Scientist: A lone tyrosine, on a strand, is the only aromatic residue at our site on transcription elongation factor Spt5 from Methanocaldococcus jannaschii.

The target sequence is: MIFAVRTMVGQEKNIAGLMASRAEKEQLDVYSILASESLKGYVLVEAETKGDVEELIKGMPRVRGIVPGTIAIEEIEPLLTPKKIIENIEKGDVVEIIAGPFKGERAKVIRVDKHKEEVTLELENAAVPIPITLPVEGVKIVSKHKD

The starting design, a 91-residue minibinder, is: QKYYILVFIFQGKKLVLSLDILSNNTDNPYLPILFFKAFYEVLSFKQGEKVEKEKLEELIKRLEEVAKEDPKFAKNAKEMIEILKEILKEL

In silico complex, binder last:
């Protein structure tokens, strides 16, 4: 089961570290601990029972309590994927290739496949006419397109 | 933004992962998303949710590229690949 633990904003990393240490030392049935800067004021804890999480946070400073109920797995995905990062690459953007045989080359984005998280590129050197398809993590934005 | 996966236990394998998207060693803002997607699929599998074989295979392929091209995250990518491959065997 997955629980959200309320924390003081800005303390998520510190509290997650304390949780990890205590879960290990006390052999609690805690299986994963997730903190993210984009999830302010919360730490997500996977545990066998709510009682395991209650023991985990007992006496821990800057913890405000456990959110009632469990977190469904479908609710976690959007919390982990910042929309700004996913939406940054658009058709017409100029990117630099940062991995593979074309590393260092600049290219124009001619297509974005958000489902596969791939981009289809046309190299700015016109002598290479064949479009290439790379994962989005293989490029970085150099300039945005203009409307 | 900084993303942290601090403790993760799967079939006796422990992964401690800290991601810093403001890193000076990579300019790729989508790299932390790849690791969080991999983590999400493992979490889904542990919760008994349906996990698509093709999605795991694609994540493994992308993580293999990270392991080759990004020294800062190569160890973490290899650890996640090992976990994803174990799940793939059980599908």

Colleague: Every structure and outcome here comes from computation, not measurement. Each candidate is made from the best design so far and compared with it. The starting design has no reliably predicted position on the target.

Scientist: What does N28F do for the binder?

Colleague: Predicted binding is unchanged. A polar loop residue becomes a hydrophobic ring, but the binder still cannot be placed with confidence, so the change is dropped.

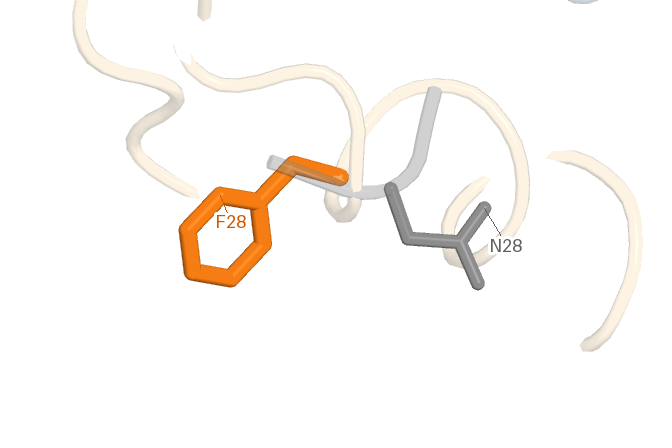
N28F is shown with the old side chain gray and the new one orange; target residues are blue in close-ups, but none is near enough here. Throughout, dashed lines are the polar contacts of just the one model drawn; only those that persist from model to model count as bonds in the text.

Scientist: And K46F+Q47M?

Colleague: It is predicted to bind just as poorly. These neighbors in the binder's first helix trade charge and hydrogen-bonding groups for hydrophobic surface, and no dependable interface appears.

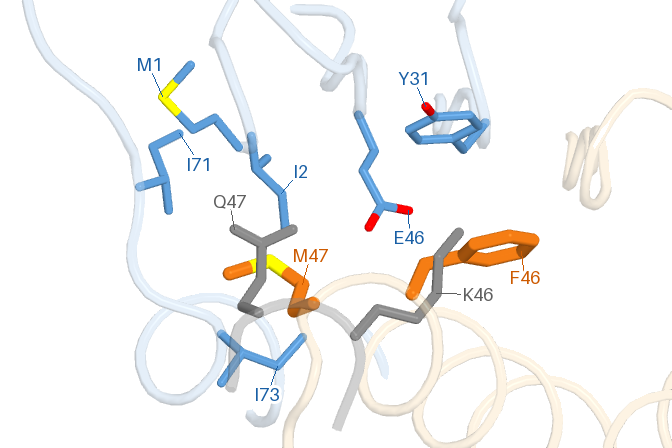
K46F+Q47M is shown with target M1, I2, Y31, E46, I71 and I73.

Scientist: How about I9V+K14H?

Colleague: Predicted binding stays poor. The binder's first strand loses a methyl group and its second swaps lysine for a shorter, mostly neutral histidine. There are no trustworthy contacts to compare.

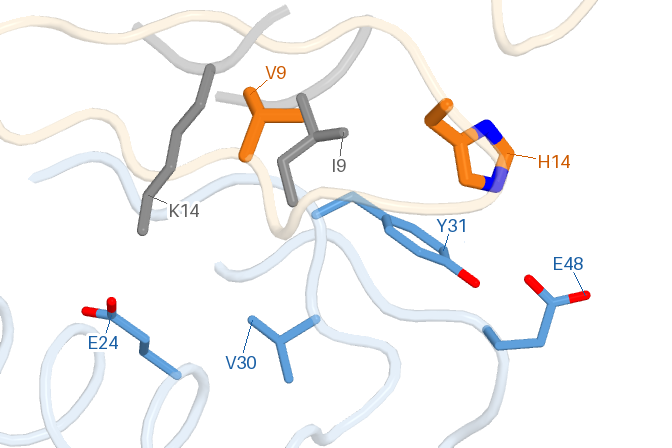
I9V+K14H is shown with target E24, V30, Y31 and E48.

Scientist: What happens with Y4F?

Colleague: It is predicted to be neither helpful nor harmful. Removing the hydroxyl from this ring on the binder's first strand leaves the docking uncertain.

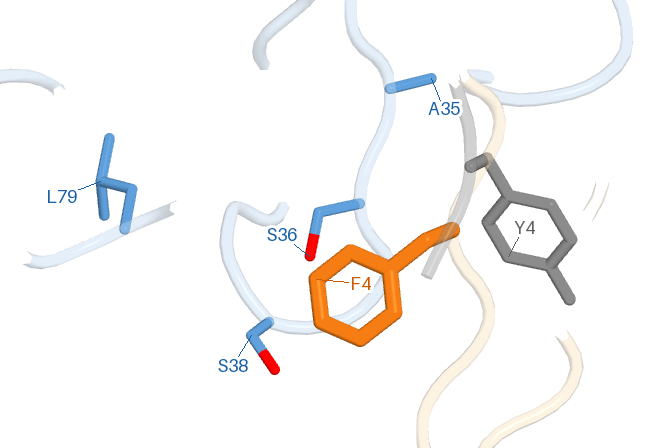
Y4F is shown with target A35, S36, S38 and L79.

Scientist: And V7I, further along that strand?

Colleague: Predicted binding is unchanged. The side chain remains branched and well suited to a strand, but an extra carbon does not settle the binder onto the target.

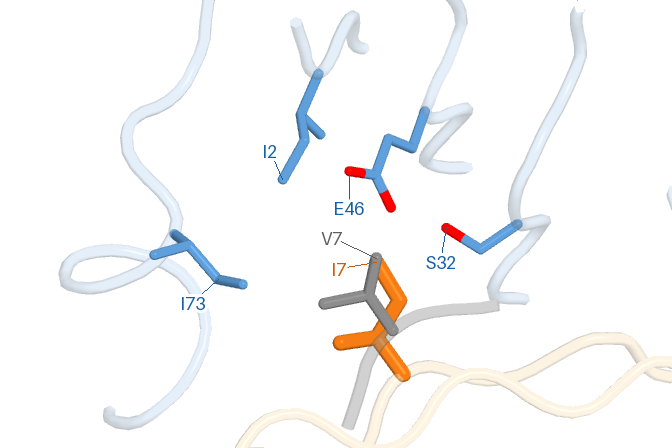
V7I is shown with target I2, S32, E46 and I73.

Scientist: What about E65I?

Colleague: The prediction is no better. An acid in the binder's second helix becomes hydrophobic, with no credible complex before or after.

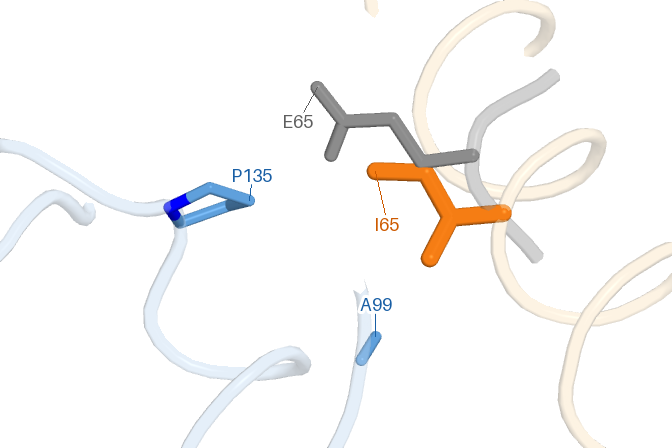
E65I is shown with target A99 and P135.

Scientist: How does N28Y+I33M+Y40W fare?

Colleague: It is predicted to bind as poorly as the start. The binder gains an aromatic ring in a loop, plus a flexible methionine and a larger ring in its first helix, yet its placement remains unresolved.

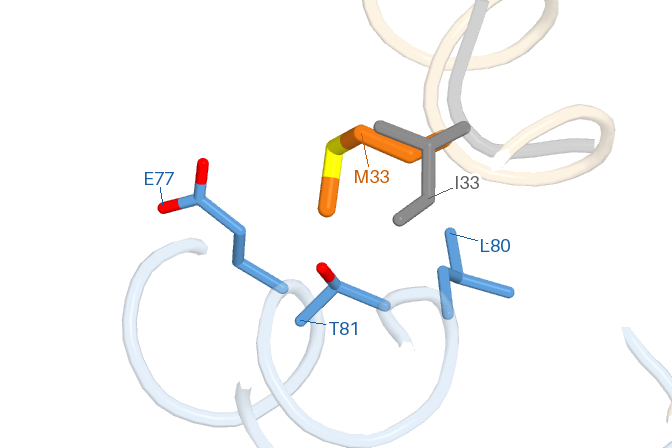
I33M is shown with target E77, L80 and T81.

Scientist: And Y3Q+Y30F?

Colleague: Predicted binding is again unchanged. One binder tyrosine, in the opening loop, becomes an amide, and another, in the first helix, loses its hydroxyl. Neither can be assigned a target partner.

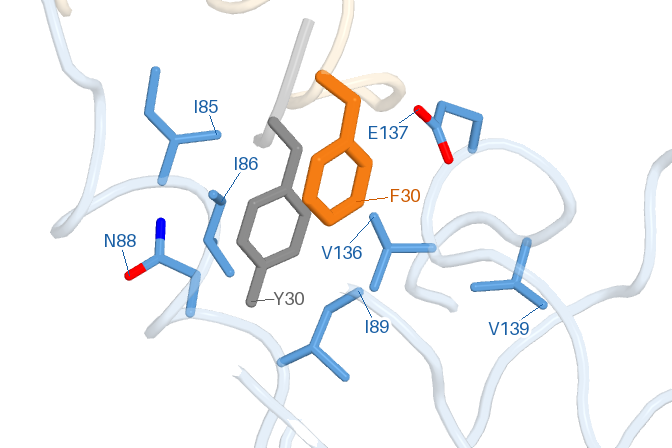
Y30F is shown with target residues including I85, I86, E137 and V139.

Scientist: What comes of Q1S+V7I+F36Y?

Colleague: It makes no difference to predicted binding. A smaller first residue, a larger strand residue and a hydroxyl on a ring in the first helix still give the binder no definite seat.

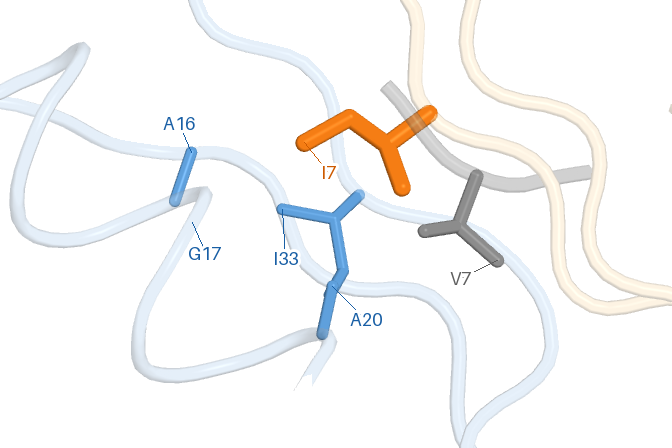
V7I is shown with target A16, G17, A20 and I33.

Scientist: And V7L+I9V+F36W?

Colleague: Predicted binding remains equally poor. Reshaping the first strand's hydrophobic side chains and enlarging the ring at binder position 36 yields no reliable complex. The start is still the best design so far.

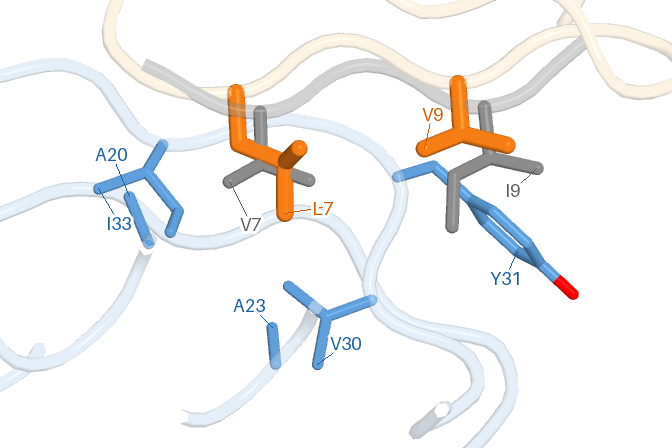
V7L+I9V is shown with target A20, A23, V30, Y31 and I33.

Scientist: What about F36L+K46R?

Colleague: Predicted binding is improved, and both changes are carried forward. The binder now has a defined position. In its first helix, L36 rests against target L80 and P82, while R46 forms a salt bridge with target E46, on a strand. Leucine may fit that hydrophobic spot better than the bulkier phenylalanine, tyrosine or tryptophan, and arginine's broad charged tip may engage the acid better than lysine. The changes arrive together, so neither gets the credit alone.

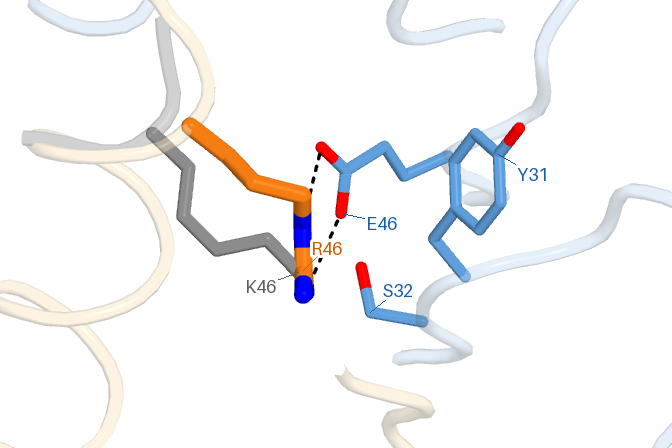
K46R is shown with target Y31, S32 and E46.

Scientist: What does I33V do?

Colleague: The modelled interface improves, making this the best design so far. In the binder's first helix, I33 lies against target P82, whereas V33 meets target I85. The shorter side chain may let the helix settle more comfortably, though swapping one hydrophobic partner for another does not fully explain the gain.

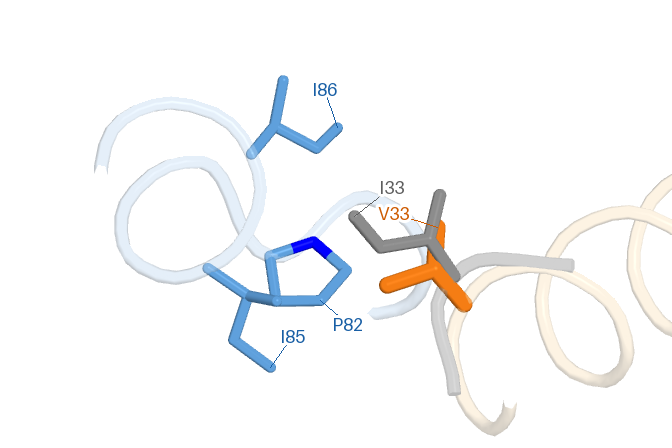
I33V is shown with target P82, I85 and I86.

Scientist: And S44K, in the same helix?

Colleague: That candidate is predicted to bind worse and is set aside. Binder S44 only grazes target I73, while lysine, with its long hydrocarbon stem, packs against it. Elsewhere, binder Q1 gains a backbone hydrogen bond to target E37, binder K2 meets target I85, and binder Y3 moves from target S36 to A35. However, binder V7 loses target I33 and binder N28 loses target I98. Those distant losses may outweigh the gains.

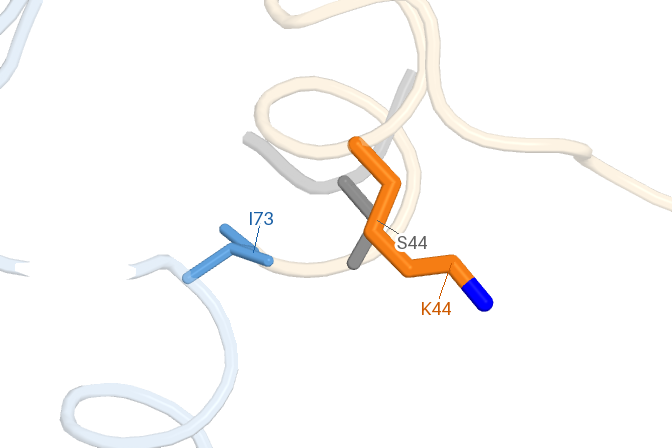
S44K is shown with target I73.

Scientist: How does K2N fare?

Colleague: Predicted binding is probably reduced, so lysine stays. In the binder's opening loop, K2 brushes target E37 and K84, while N2 makes a backbone hydrogen bond to E37. Nearby binder residues gain packing on target A16, L34 and A35. Against that, binder K14 loses its salt bridge with target E24, and binder N28 loses both target I98 and a hydrogen bond to the backbone of target E137. The new contacts may not repay that cost.

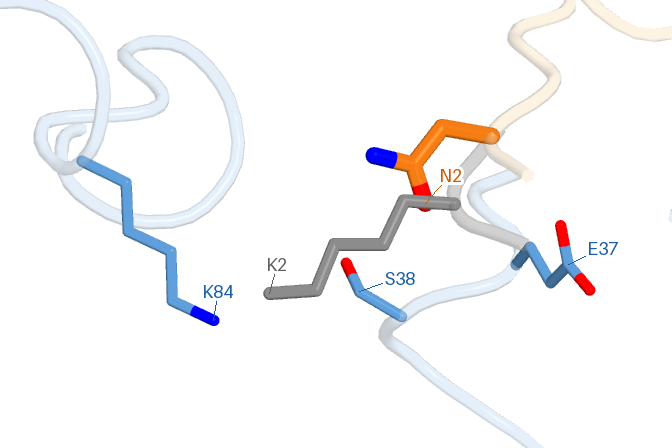
K2N is shown with target E37, S38 and K84.

Scientist: What happens with Y3S+N28D?

Colleague: Predicted binding is greatly improved, and both loop changes are kept. Before, binder Y3 packs against target K13, S36 and E37 and pairs its backbone with that of E37, whereas S3 hardly reaches E37. Binder N28 touches target I98 and bonds to the backbone of target E137, whereas D28 has no lasting partner.

Both positions give up contacts, but the whole binder shifts. Its Y4 takes over the packing and backbone pairing with target E37, and its L6 meets target K13. Binder V7 loses its packing on target A20 and I33 and its backbone bond to I33. This suggests that the first strand slides by one residue into a more suitable register along the target strand. Which change drives that is unresolved.

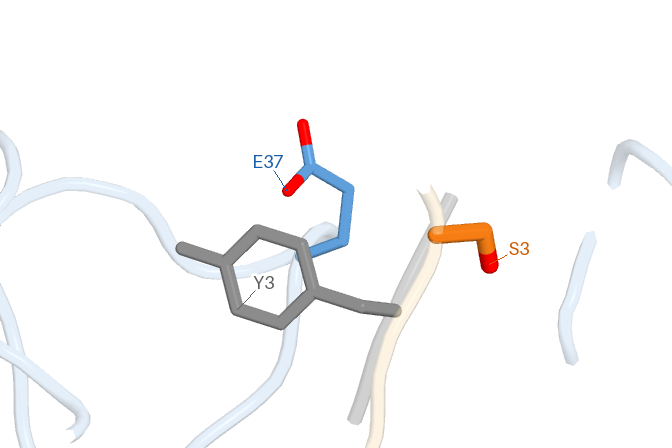
Y3S is shown with target E37.

Scientist: And Y30E?

Colleague: It is predicted to be harmful, so tyrosine is retained. From the binder's first helix, Y30 lies against target I98, E137 and V139, but E30 holds no steady contact. Glutamate removes a broad packing surface and may also be repelled by target E137. New contacts from binder Q1 to target K114 and binder K2 to target N88 apparently do not compensate.

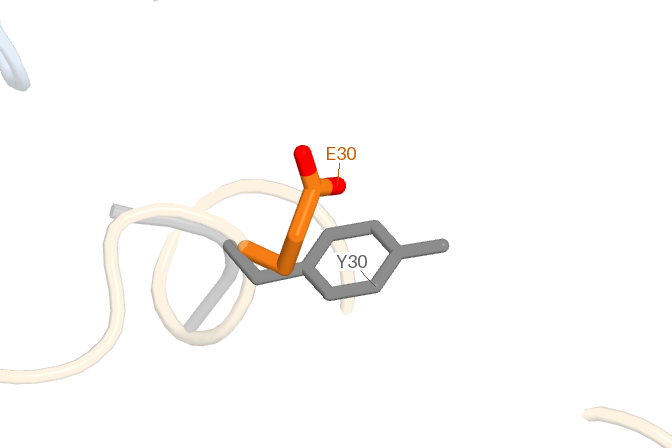
Y30E is shown with no target residue close enough to be drawn.

Scientist: What about Y4H+L15N+R46W?

Colleague: The modelled interface deteriorates sharply, and none of these is kept. The binder can no longer be placed reliably. In the best design so far, binder Y4 packs against target K13, A35, S36 and E37 and pairs with the E37 backbone. Binder L15, on the second strand, makes a backbone hydrogen bond to target E24. Binder R46 forms its salt bridge with target E46 and bonds to the backbone of target Y31, the site's tyrosine.

Histidine offers a smaller ring, asparagine suits strands less well than leucine, and tryptophan cannot form a salt bridge. Any of these could contribute, and this candidate does not separate them.

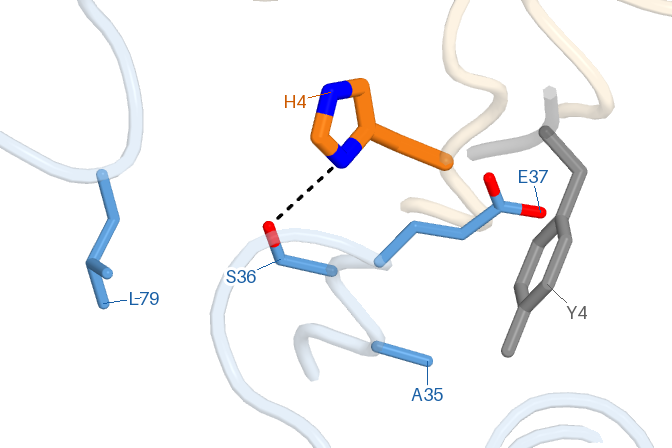
Y4H is shown with target A35, S36, E37 and L79.

Scientist: How does V7I+L22D+S44K fare?

Colleague: It is predicted to bind better, and all three changes are carried forward. Binder V7 only skims target I33 and L34, while the larger I7 packs against L34. On the binder's second strand, L22 has no steady partner, but D22 forms a salt bridge with target K13. Binder K44 again rests on target I73, which serine scarcely reaches. Elsewhere, binder Y4 gains a hydrogen bond to the backbone of target S36, binder I5 meets that serine, and binder Y40 meets target I76, although binder F10 loses target V30.

The new charge pair is a plausible contributor, but L22D is never tested alone. V7I by itself leaves predicted binding unchanged and S44K by itself reduces it, but both results precede the binder's shift, so they may not apply here.

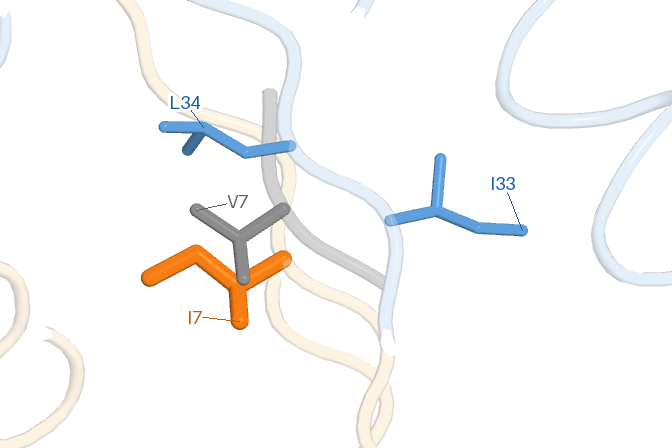
V7I is shown with target I33 and L34.

Scientist: Which design is best overall?

Colleague: The one carrying Y3S+V7I+L22D+N28D+I33V+F36L+S44K+K46R. It has a confidently modelled interface and is predicted to bind far better than the start.

Its sequence is: QKSYILIFIFQGKKLVLSLDIDSNNTDDPYLPVLFLKAFYEVLKFRQGEKVEKEKLEELIKRLEEVAKEDPKFAKNAKEMIEILKEILKEL

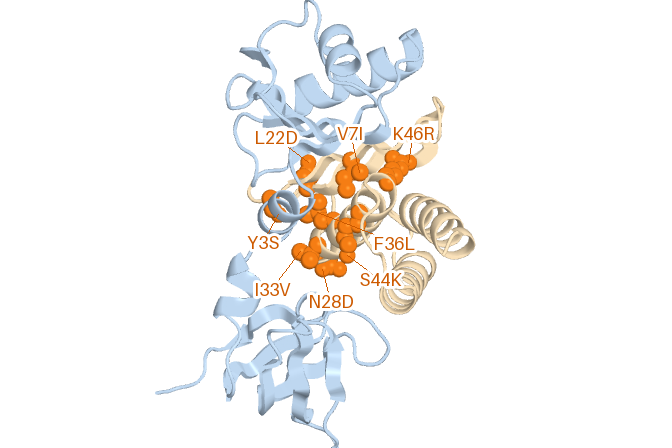
The final complex is shown with the target pale blue, the binder pale orange and the side chains that differ from the start as orange spheres.

Scientist: So what does this target want from a binder?

Colleague: The predictions favor a strand that pairs with the target's own, backed by a helix. Binder Y4, L6, F8 and F10 make backbone hydrogen bonds with target E37, A35, I33 and Y31, respectively. Their aromatic and aliphatic side chains cover the target helix from K13 to E24, while binder I7, on the strand's other face, meets target L34.

Along the binder's first helix, the predictions favor modest aliphatic side chains at 33 and 36, and a ring at 30, which finishes against target I85, E137 and K140. Binder F39 covers target S32 and L34, and binder Y40 and L43 share the hydrophobic patch around target I73 and I76, though these roles rest on modelled contacts alone.

Complementary charges surround that core. Binder R46 pairs with target E46, binder D20 and D22 with target K13, and the binder's own K13 with target D29. Binder K37 and R62 reach target E117 and E137, respectively.

The predictions argue against an acid at binder position 30 and, less firmly, asparagine at 2. From combined changes, they also tentatively disfavor large rings at 3, 36 and 46. Above all, they favor side chains that preserve the strand pairing and helix packing together, since a contact gained at one position can come with losses elsewhere.